# Designing a minibinder against a BadM/Rrf2 family regulator

The target is a BadM/Rrf2 family transcriptional regulator from Bacillota.

Target sequence: MEIIRRNTEYGIRALLHLALHRQSMVTAGEIAEQQDVPIDFLQKILQKFVKAGMVDSYRGAQGGFSLAKEPQEISVLEVLEILQGKLAVNKCFLGENNGCPRSSECPLKYNWLQLQQKIEAFLKDITLQDLVDQWLGSDDPKGVEEKH

Starting binder sequence: SLRRELREARRRERAARKVERKHSAVYMGAYNEVKRFLAENPDVSREKRRALKRGVKKLWRIATKYFREFMKHFKRYNRIKEELKNQ

The two are predicted to dock like this:
Amino acid sequence: MEIIRRNTEYGIRALLHLALHRQSMVTAGEIAEQQDVPIDFLQKILQKFVKAGMVDSYRGAQGGFSLAKEPQEISVLEVLEILQGKLAVNKCFLGENNGCPRSSECPLKYNWLQLQQKIEAFLKDITLQDLVDQWLGSDDPKGVEEKH
Amino acid sequence: SLRRELREARRRERAARKVERKHSAVYMGAYNEVKRFLAENPDVSREKRRALKRGVKKLWRIATKYFREFMKHFKRYNRIKEELKNQ
Repeated sequence: MEIIRRNTEYGIRALLHLALHRQSMVTAGEIAEQQDVPIDFLQKILQKFVKAGMVDSYRGAQGGFSLAKEPQEISVLEVLEILQGKLAVNKCFLGENNGCPRSSECPLKYNWLQLQQKIEAFLKDITLQDLVDQWLGSDDPKGVEEKH
Repeated sequence: SLRRELREARRRERAARKVERKHSAVYMGAYNEVKRFLAENPDVSREKRRALKRGVKKLWRIATKYFREFMKHFKRYNRIKEELKNQ
């Protein structure tokens, strides 16, 4: 099971596009075309970001979408949780009714808690500003590439 | 009066938009040109690639500064316009 699901990847692409084109308000159609995101998915994603206060929406001919927060205030963990819900290393951390039936007796409970915390801390430290810097900066190697 | 405030807010919004558009055009031109150049020249040195991207990042920061100023005036103008609509 992927830690980063498709709708979260689409959301990160949309936010990065907004950050790179922050000098203008950007329409959903532009993002969908430029980032190869199906428009119906993108509109739902953008509305979740508006509800969360991460993106502003403006009507009118000069309207569109823009970031409501600075890129350094937006973490990958926050984006992930808005779009796919709480990250959990296994079902024991998903909550009451669908959690592990052996949670009180699990010999690895502490280990999974540590892994959960390490993954959350890692994703929390990656900001949208870091992604902008990687895309525009001179210090990063070429990012992870698709196979040829 | 609210109508006078609306006219002044619109004037400030328009002025800030002109400045923002100028800097945005400079940034977007540089961004697109560097993106195209790097796609057409995959063997360009790491040093040259970094220098080009650093230049685009500088322009991005400048354009973002003026966009923030524009957004302050844009939001004020729309608040006043909405208040007037509700009278």

Every structure and binding outcome here is a computed prediction, with no measured affinity behind it.

## The binder's two helices

The first design puts tryptophan in place of Tyr27 and lysine in place of Arg50. Tyr27, in the first helix, hydrogen-bonds to the backbone of the target's Leu20 and rests against its Gln23; Arg50, in the loop, grazes the target's Ser138 and Asp139. Predicted association is disfavored relative to the starting binder, which remains the current lead. No reliable binding mode emerges. Losing the tyrosine hydroxyl may matter, but the two swaps cannot be separated.

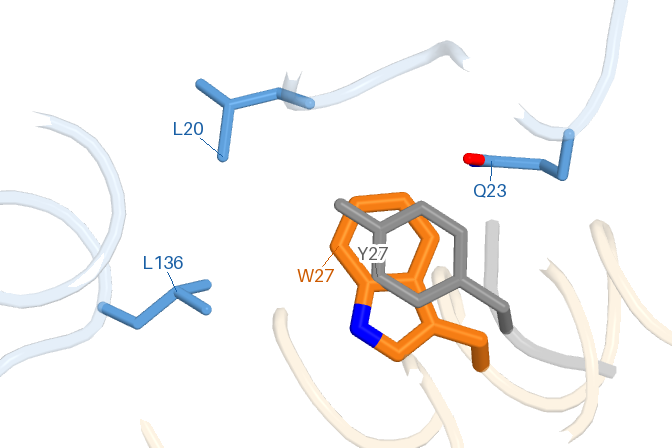
Tryptophan (orange) in place of Tyr27 (gray), with the target's Leu20, Gln23 and Leu136 in blue. Dashes in these pictures mark polar contacts in a single prediction; the description keeps to bonds found in a majority of the models.

In the second helix, glutamate goes in place of Lys57 and valine in place of Phe74. Lys57 forms a salt bridge with the target's Asp133 and touches its Leu136, while Phe74 lies against the target's Met25 and Tyr58. What these swaps produce is weaker predicted binding, so neither stays. The complex is too uncertain to inspect, but glutamate could repel the aspartate, and valine offers less hydrophobic surface than a ring.

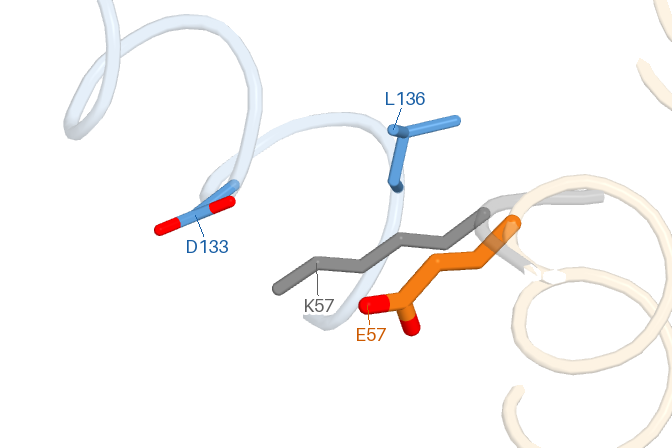
Glutamate in place of Lys57, with the target's Asp133 and Leu136.

Next comes asparagine in place of Glu20, a first-helix residue leaning on the target's Gln23. The computed verdict is improved binding, and this becomes the current lead. Asn20 only brushes Gln23, while the binder's Arg46 gains contact with the target's Asp139. Later models show Asn20 hydrogen-bonding to the Gln23 backbone, so a short, neutral amide may suit this spot.

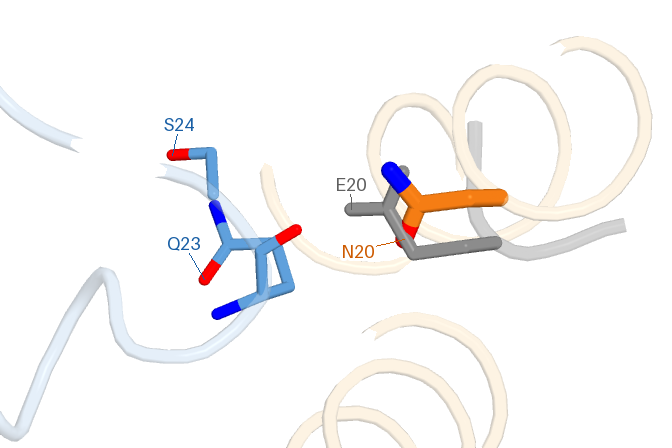
Asparagine in place of Glu20, with the target's Gln23 and Ser24.

## The connecting loop and its flanking helices

This design has lysine in place of Tyr27 and phenylalanine in place of Lys53. Tyr27 meets the target's Leu20 and Gln23; Lys53, in the loop, hydrogen-bonds to the backbone of the target's Asp133 and Gly137 and touches its Leu136. Against the current lead, the variant loses heavily on predicted affinity and is dropped. It has no dependable placement. Phenylalanine's side chain cannot donate hydrogen bonds and lysine lacks tyrosine's ring, so either could be responsible.

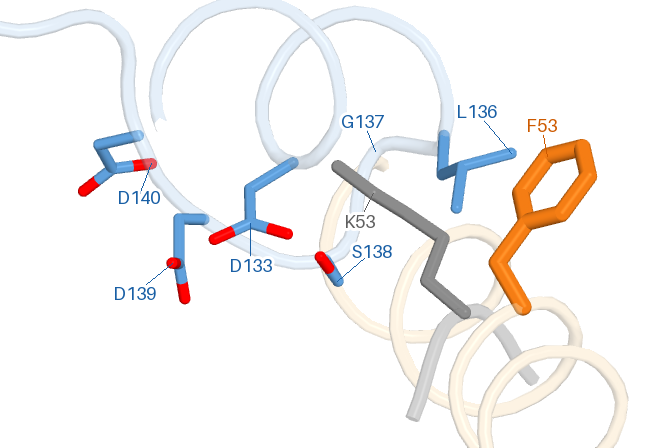
Phenylalanine in place of Lys53, with the target's Asp133 and Leu136 through Asp140.

Now take histidine in place of Arg50, which skims the target's Asp139, and glycine in place of Ala63, which sits against the target's Gln23 from the second helix. Put simply, the binder is predicted to stick about as before, and the current lead stays. His50 settles against Asp139, but Gly63 hardly reaches Gln23, and the binder's Met28, Arg46 and Lys75 each lose some contact. The gains and losses may cancel.

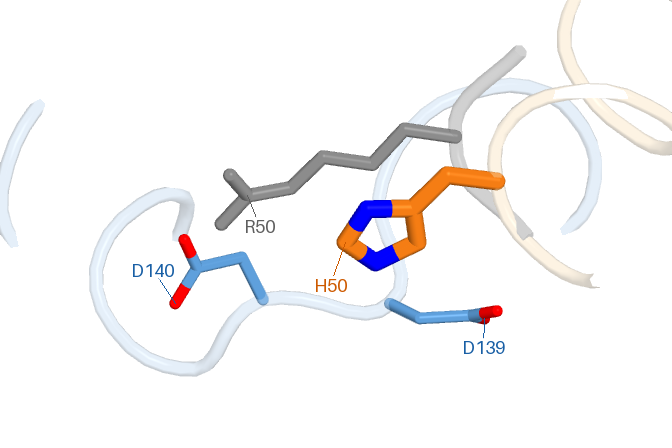
Histidine in place of Arg50, with the target's Asp139 and Asp140.

Another design puts alanine in place of Arg50, marginally in touch with the target's Asp139, and tryptophan in place of Lys75, which lies along the target's Tyr58. This is likely a much poorer binder than the current lead, and is set aside. The modelled complex is unreliable. Arg50 has little contact to lose, which casts suspicion on the bulky tryptophan without isolating it.

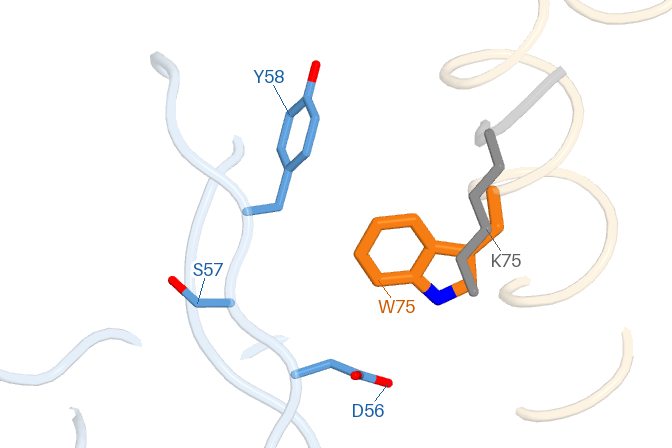
Tryptophan in place of Lys75, with the target's Asp56, Ser57 and Tyr58.

Glutamine in place of Arg21, in the first helix, comes with proline in place of Arg49, in the loop. These arginines just graze the target's Gln62 and Asp139, respectively. Predicted association is favored over the current lead, so both swaps carry forward. Neither new residue keeps a steady contact, but the binder's Ser24 gains a hydrogen bond to the target's Gln23, while the binder's Arg46 leaves the target's Asp139. The benefit may be indirect, perhaps through proline restricting the loop.

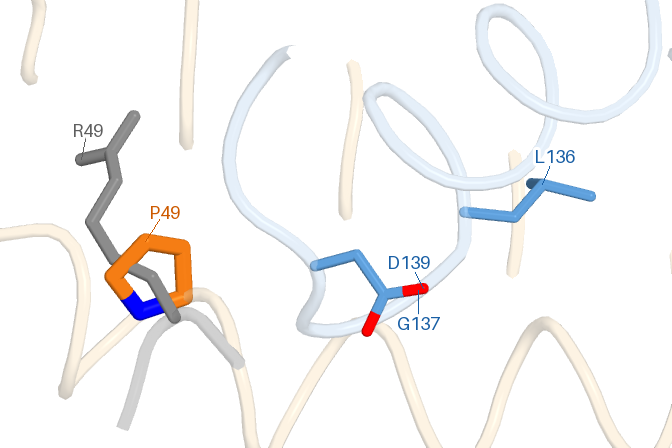
Proline in place of Arg49, with the target's Leu136, Gly137 and Asp139.

## The helical face toward the target

Here asparagine goes in place of the binder's Ser24, hydrogen-bonded to the target's Gln23, and isoleucine in place of Phe74, seated on the target's Met25 and Tyr58. The pair produces much weaker predicted binding and is not kept. No trustworthy arrangement is found. Asparagine may crowd the serine's site, or branched isoleucine may stand in poorly for a flat ring.

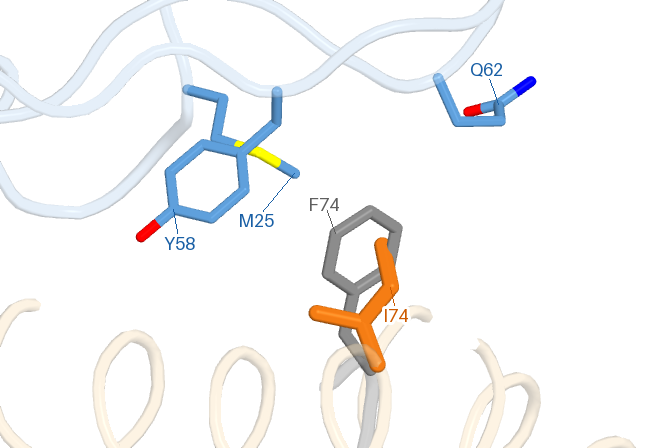
Isoleucine in place of Phe74, laid onto the earlier design's pose, with the target's Met25, Tyr58 and Gln62.

The next design has asparagine in place of Tyr31, which rests on the target's Trp135 and Leu136 from the first helix, and glutamate in place of Phe74, the ring against the target's Met25 and Tyr58. The computed verdict is greatly reduced binding, leaving the current lead standing. The binder's position is uncertain, though both swaps plausibly hurt by offering polar groups to largely hydrophobic partners.

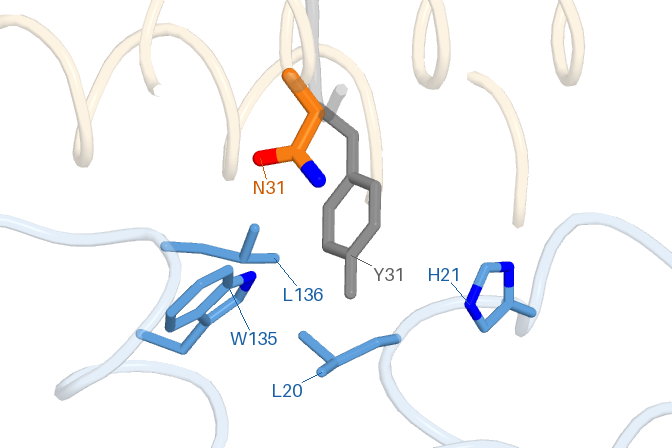
Asparagine in place of Tyr31, laid onto the earlier design's pose, with the target's Leu20, His21, Trp135 and Leu136.

Farther along the first helix, alanine goes in place of Lys35, which lightly touches the target's Gln34. This variant loses to the current lead on predicted affinity and is discarded. Ala35 makes no lasting contact, and the binder's Ser24 loses its hydrogen bond to the target's Gln23. The long lysine may help position the helix more than its slight contact suggests.

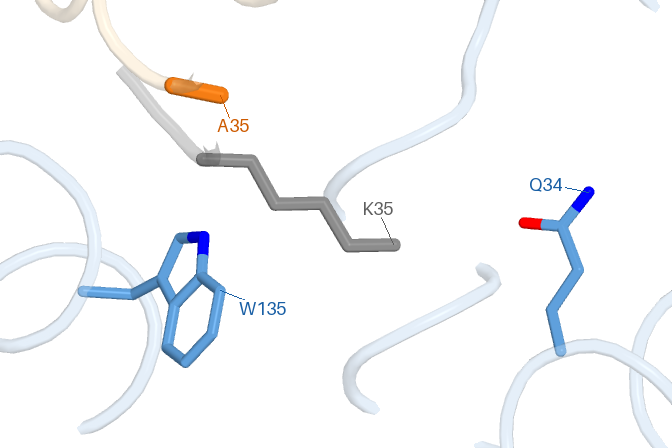
Alanine in place of Lys35, with the target's Gln34 and Trp135.

Glutamate in place of Asn20 now accompanies tyrosine in place of Trp60. Asn20 hydrogen-bonds to the target's Gln23 backbone; Trp60, in the second helix, bonds to the target's Ala19 backbone and nestles against its Val132 and Leu136. The binder is predicted to stick far less tightly, so both swaps are rejected. No credible complex forms in the model. Glutamate undoes an earlier gain, and tyrosine probably cannot reproduce the indole's combination of bulk and hydrogen-bond geometry.

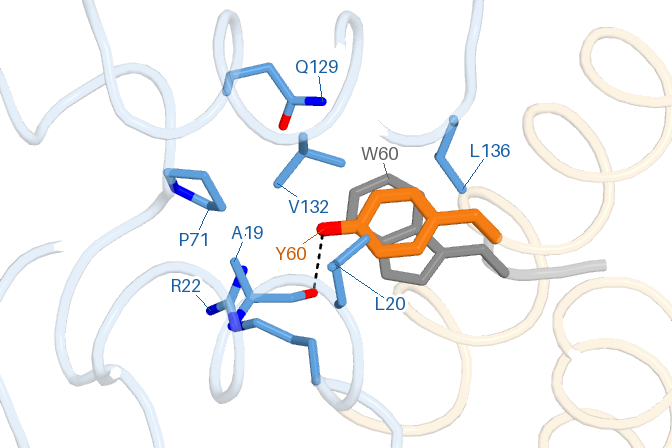
Tyrosine in place of Trp60, with target residues including Ala19, Leu20, Val132 and Leu136.

Consider tryptophan in place of Tyr31, against the target's Trp135 and Leu136, with aspartate in place of Met71, which meets the target's Met25 and Tyr58 from the second helix. This is likely a far poorer binder than the current lead, which stays. Its docking is unresolved. A charge in methionine's hydrophobic setting could be costly, as could the larger ring.

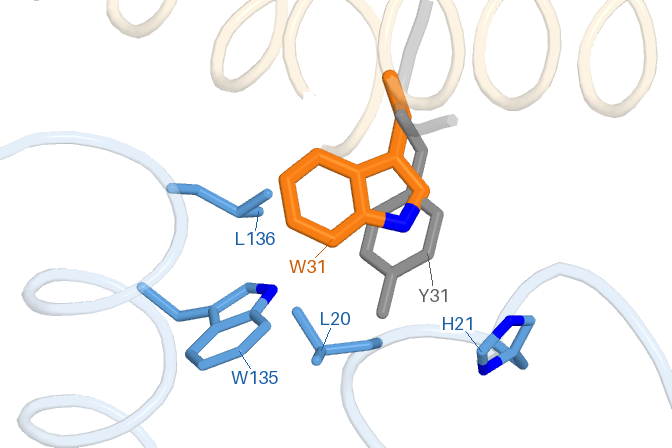
Tryptophan in place of Tyr31, with the target's Leu20, His21, Trp135 and Leu136.

Another design has aspartate in place of the binder's Ser24, bonded to the target's Gln23, and lysine in place of Arg50, now without a steady partner. Predicted association is strongly disfavored, and neither swap survives. Yet Asp24 keeps the hydrogen bond, and Lys50 grazes the target's Gly137 and Asp140. The binder's Lys57 and Lys75 even gain polar contacts, though its Phe67 leaves the target's Met25. These contacts do not explain so large a loss.

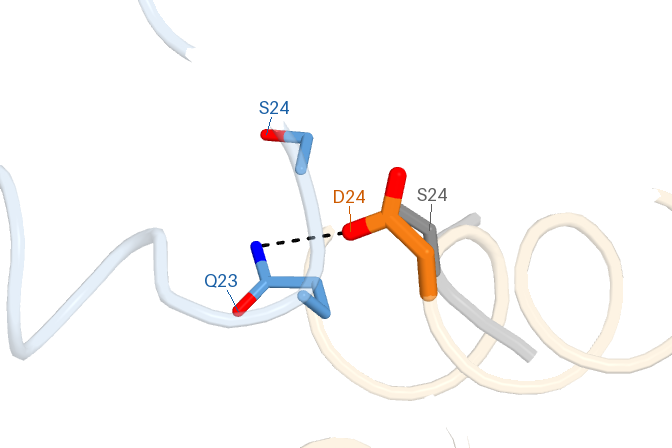
Aspartate in place of the binder's Ser24, with the target's Gln23 and Ser24.

## The loop and the target's C-terminal region

Phenylalanine goes in place of Arg50, which has no stable contact, and arginine in place of Lys53, now lying against the target's Trp135, Leu136 and Gly137. Together they produce tighter predicted binding and become part of the current lead. Phe50 rests on the target's Trp135 and Leu136 and makes a backbone-to-backbone hydrogen bond with Trp135, while Arg53 has no steady partner. The ring may suit this hydrophobic patch, although neither swap is tested alone.

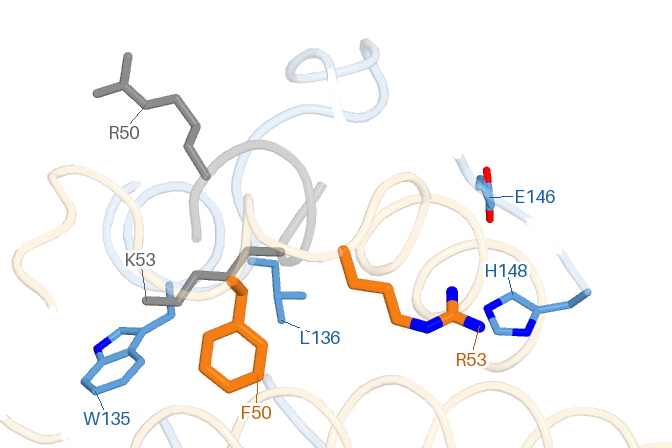
Phenylalanine in place of Arg50 and arginine in place of Lys53, with the old binder laid onto the new pose beside the target's Trp135, Leu136, Glu146 and His148.

Where the loop joins the second helix, serine goes in place of Gly55 and leucine in place of Lys58. Gly55 brushes the target's Asp139, to which Lys58's backbone hydrogen-bonds. The computed verdict is essentially unchanged binding, so the current lead stays. Both positions lose contact, but the binder's Lys57 gains a salt bridge to Asp139, perhaps compensating.

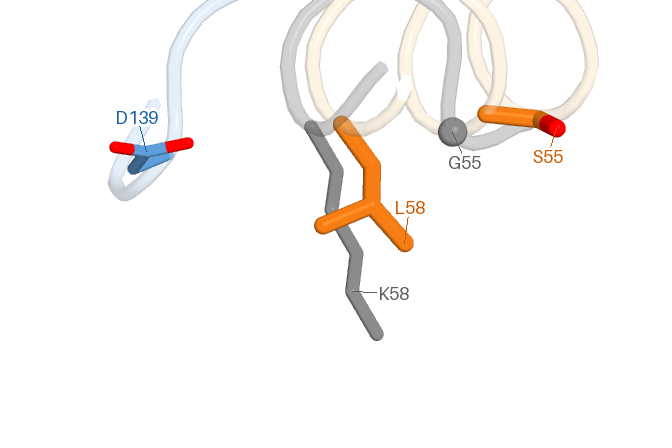
Leucine in place of Lys58 and serine in place of Gly55, with the target's Asp139.

Next, arginine goes in place of Phe50, on the target's Trp135 and Leu136, and histidine in place of Phe67, a second-helix ring spanning the target's Arg22 through Met25. This variant loses by a wide margin on predicted affinity and is dropped. The binder shifts: Arg50 pairs with the target's Glu146, and His67 retains only the target's Arg22 and Ser24. The binder's Ser24 loses its hydrogen bond, and its Ala63 and Thr64 lose their packing. A new salt bridge apparently cannot offset the loss of these phenylalanines.

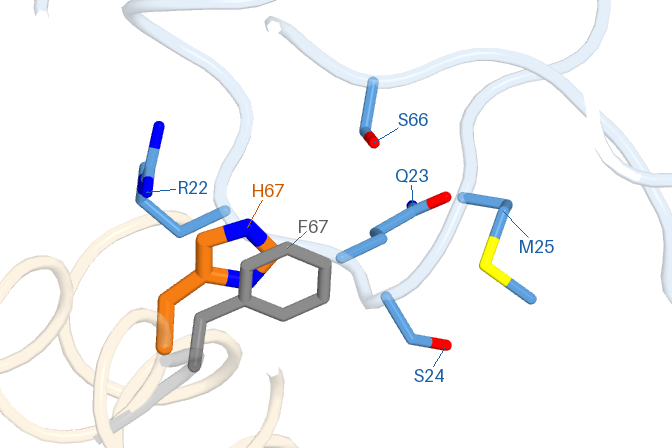
Histidine in place of Phe67, with the target's Arg22, Gln23, Ser24, Met25 and Ser66.

## The helices around the target's Leu20 to Gln23

This design puts only histidine in place of the binder's Ser24, which touches and hydrogen-bonds to the target's Gln23. It is predicted to stick less tightly, so serine stays. His24 preserves both interactions, leaving the loss unexplained by contacts. A preference for a small side chain would fit the asparagine, aspartate and histidine results alike.

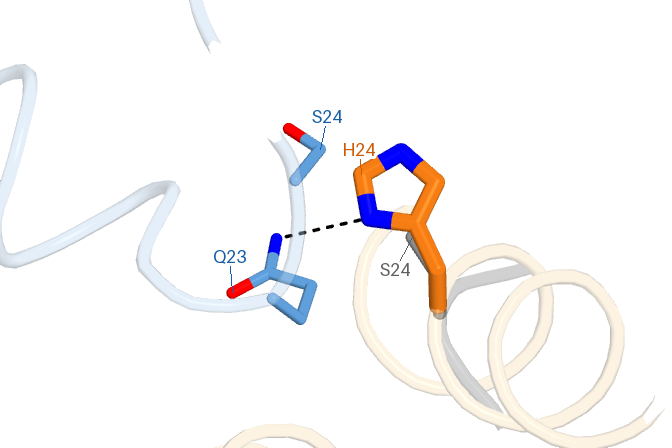
Histidine in place of the binder's Ser24, with the target's Gln23 and Ser24.

Lysine in place of Asn32, a first-helix residue without steady contacts, comes with leucine in place of Arg68. From the second helix, Arg68 forms a salt bridge with the target's Glu70 but also approaches its like-charged Arg22. This is likely a better binder, and it becomes the current lead. Neither new residue holds on to the target. The binder's Tyr27 and Arg53 gain contact with the target's Leu136, and Arg53 bonds to the target's Gln134 backbone, while the binder's Phe70 leaves the target's Met25. Relieving repulsion may outweigh the lost salt bridge, though Lys32 could also contribute.

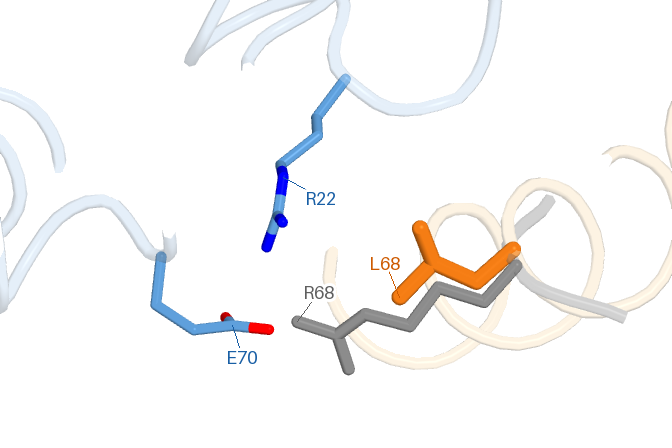
Leucine in place of Arg68, with the target's Arg22 and Glu70.

Valine goes in place of Tyr31, now seated against the target's Leu20 and Leu136. Predicted association is disfavored relative to the current lead, so tyrosine stays. Val31 makes no steady contact, the binder's Tyr27 loses its packing on both leucines, and the binder's Ser24 loses its hydrogen bond. Although its Pro49 and Phe50 gain contact with the target's Trp135, valine is probably too short to support this part of the interface.

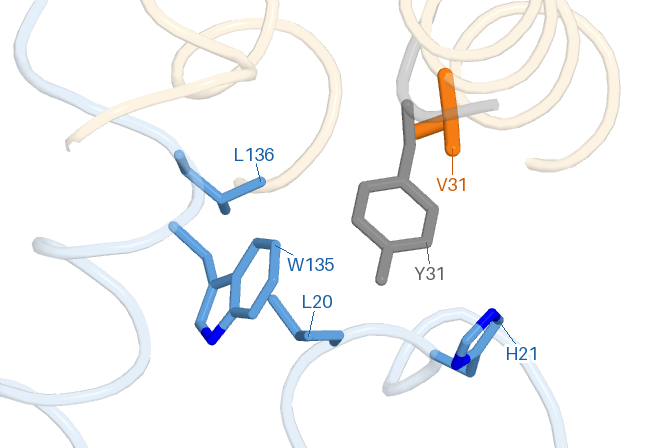
Valine in place of Tyr31, with the target's Leu20, His21, Trp135 and Leu136.

## The interface as a whole

The best design overall carries Asn20, Gln21, Lys32, Pro49, Phe50, Arg53 and Leu68. It is predicted to bind far better than the starting binder, with a confidently modelled interface.

Final binder sequence: SLRRELREARRRERAARKVNQKHSAVYMGAYKEVKRFLAENPDVSREKPFALRRGVKKLWRIATKYFLEFMKHFKRYNRIKEELKNQ

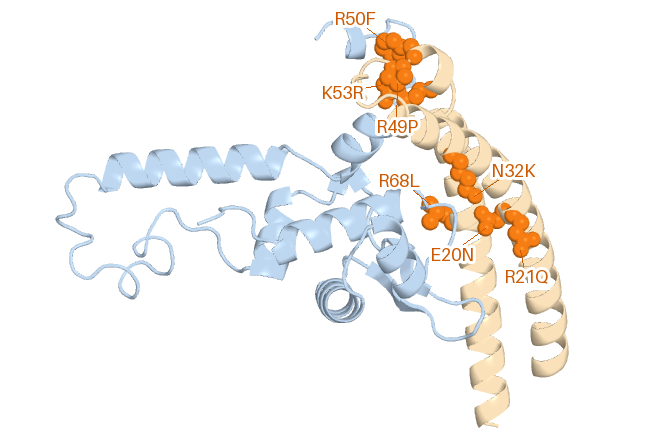
The whole final complex, with the target pale blue, the binder pale orange and side chains that differ from the start as orange spheres.

The predictions favor large, mostly aromatic side chains on both helices. The binder's Tyr27, Tyr31 and Trp60 gather around the target's Leu20 and Leu136, with Tyr27 and Trp60 also bonding to its backbone. The binder's Phe67 covers the target's Gln23 through Met25, and its Met71 and Phe74 meet the target's Met25 and Tyr58. Among these positions, only Tyr31 is tested alone.

Beside the target's Gln23, the models favor compact, neutral hydrogen-bonding residues: the binder's Asn20 and Ser24. They also favor keeping the binder's long, basic Lys35 near the target's Gln34, Lys57 near its Asp133 and Lys75 along its Tyr58. In the loop, Phe50 with Arg53 is favored, although Phe50's contacts do not persist in the final model.

The predictions argue against shrinking the aromatic residues, placing acids against the target's hydrophobic patches or enlarging the binder's Ser24, and more tentatively against positive charge beside the target's Arg22.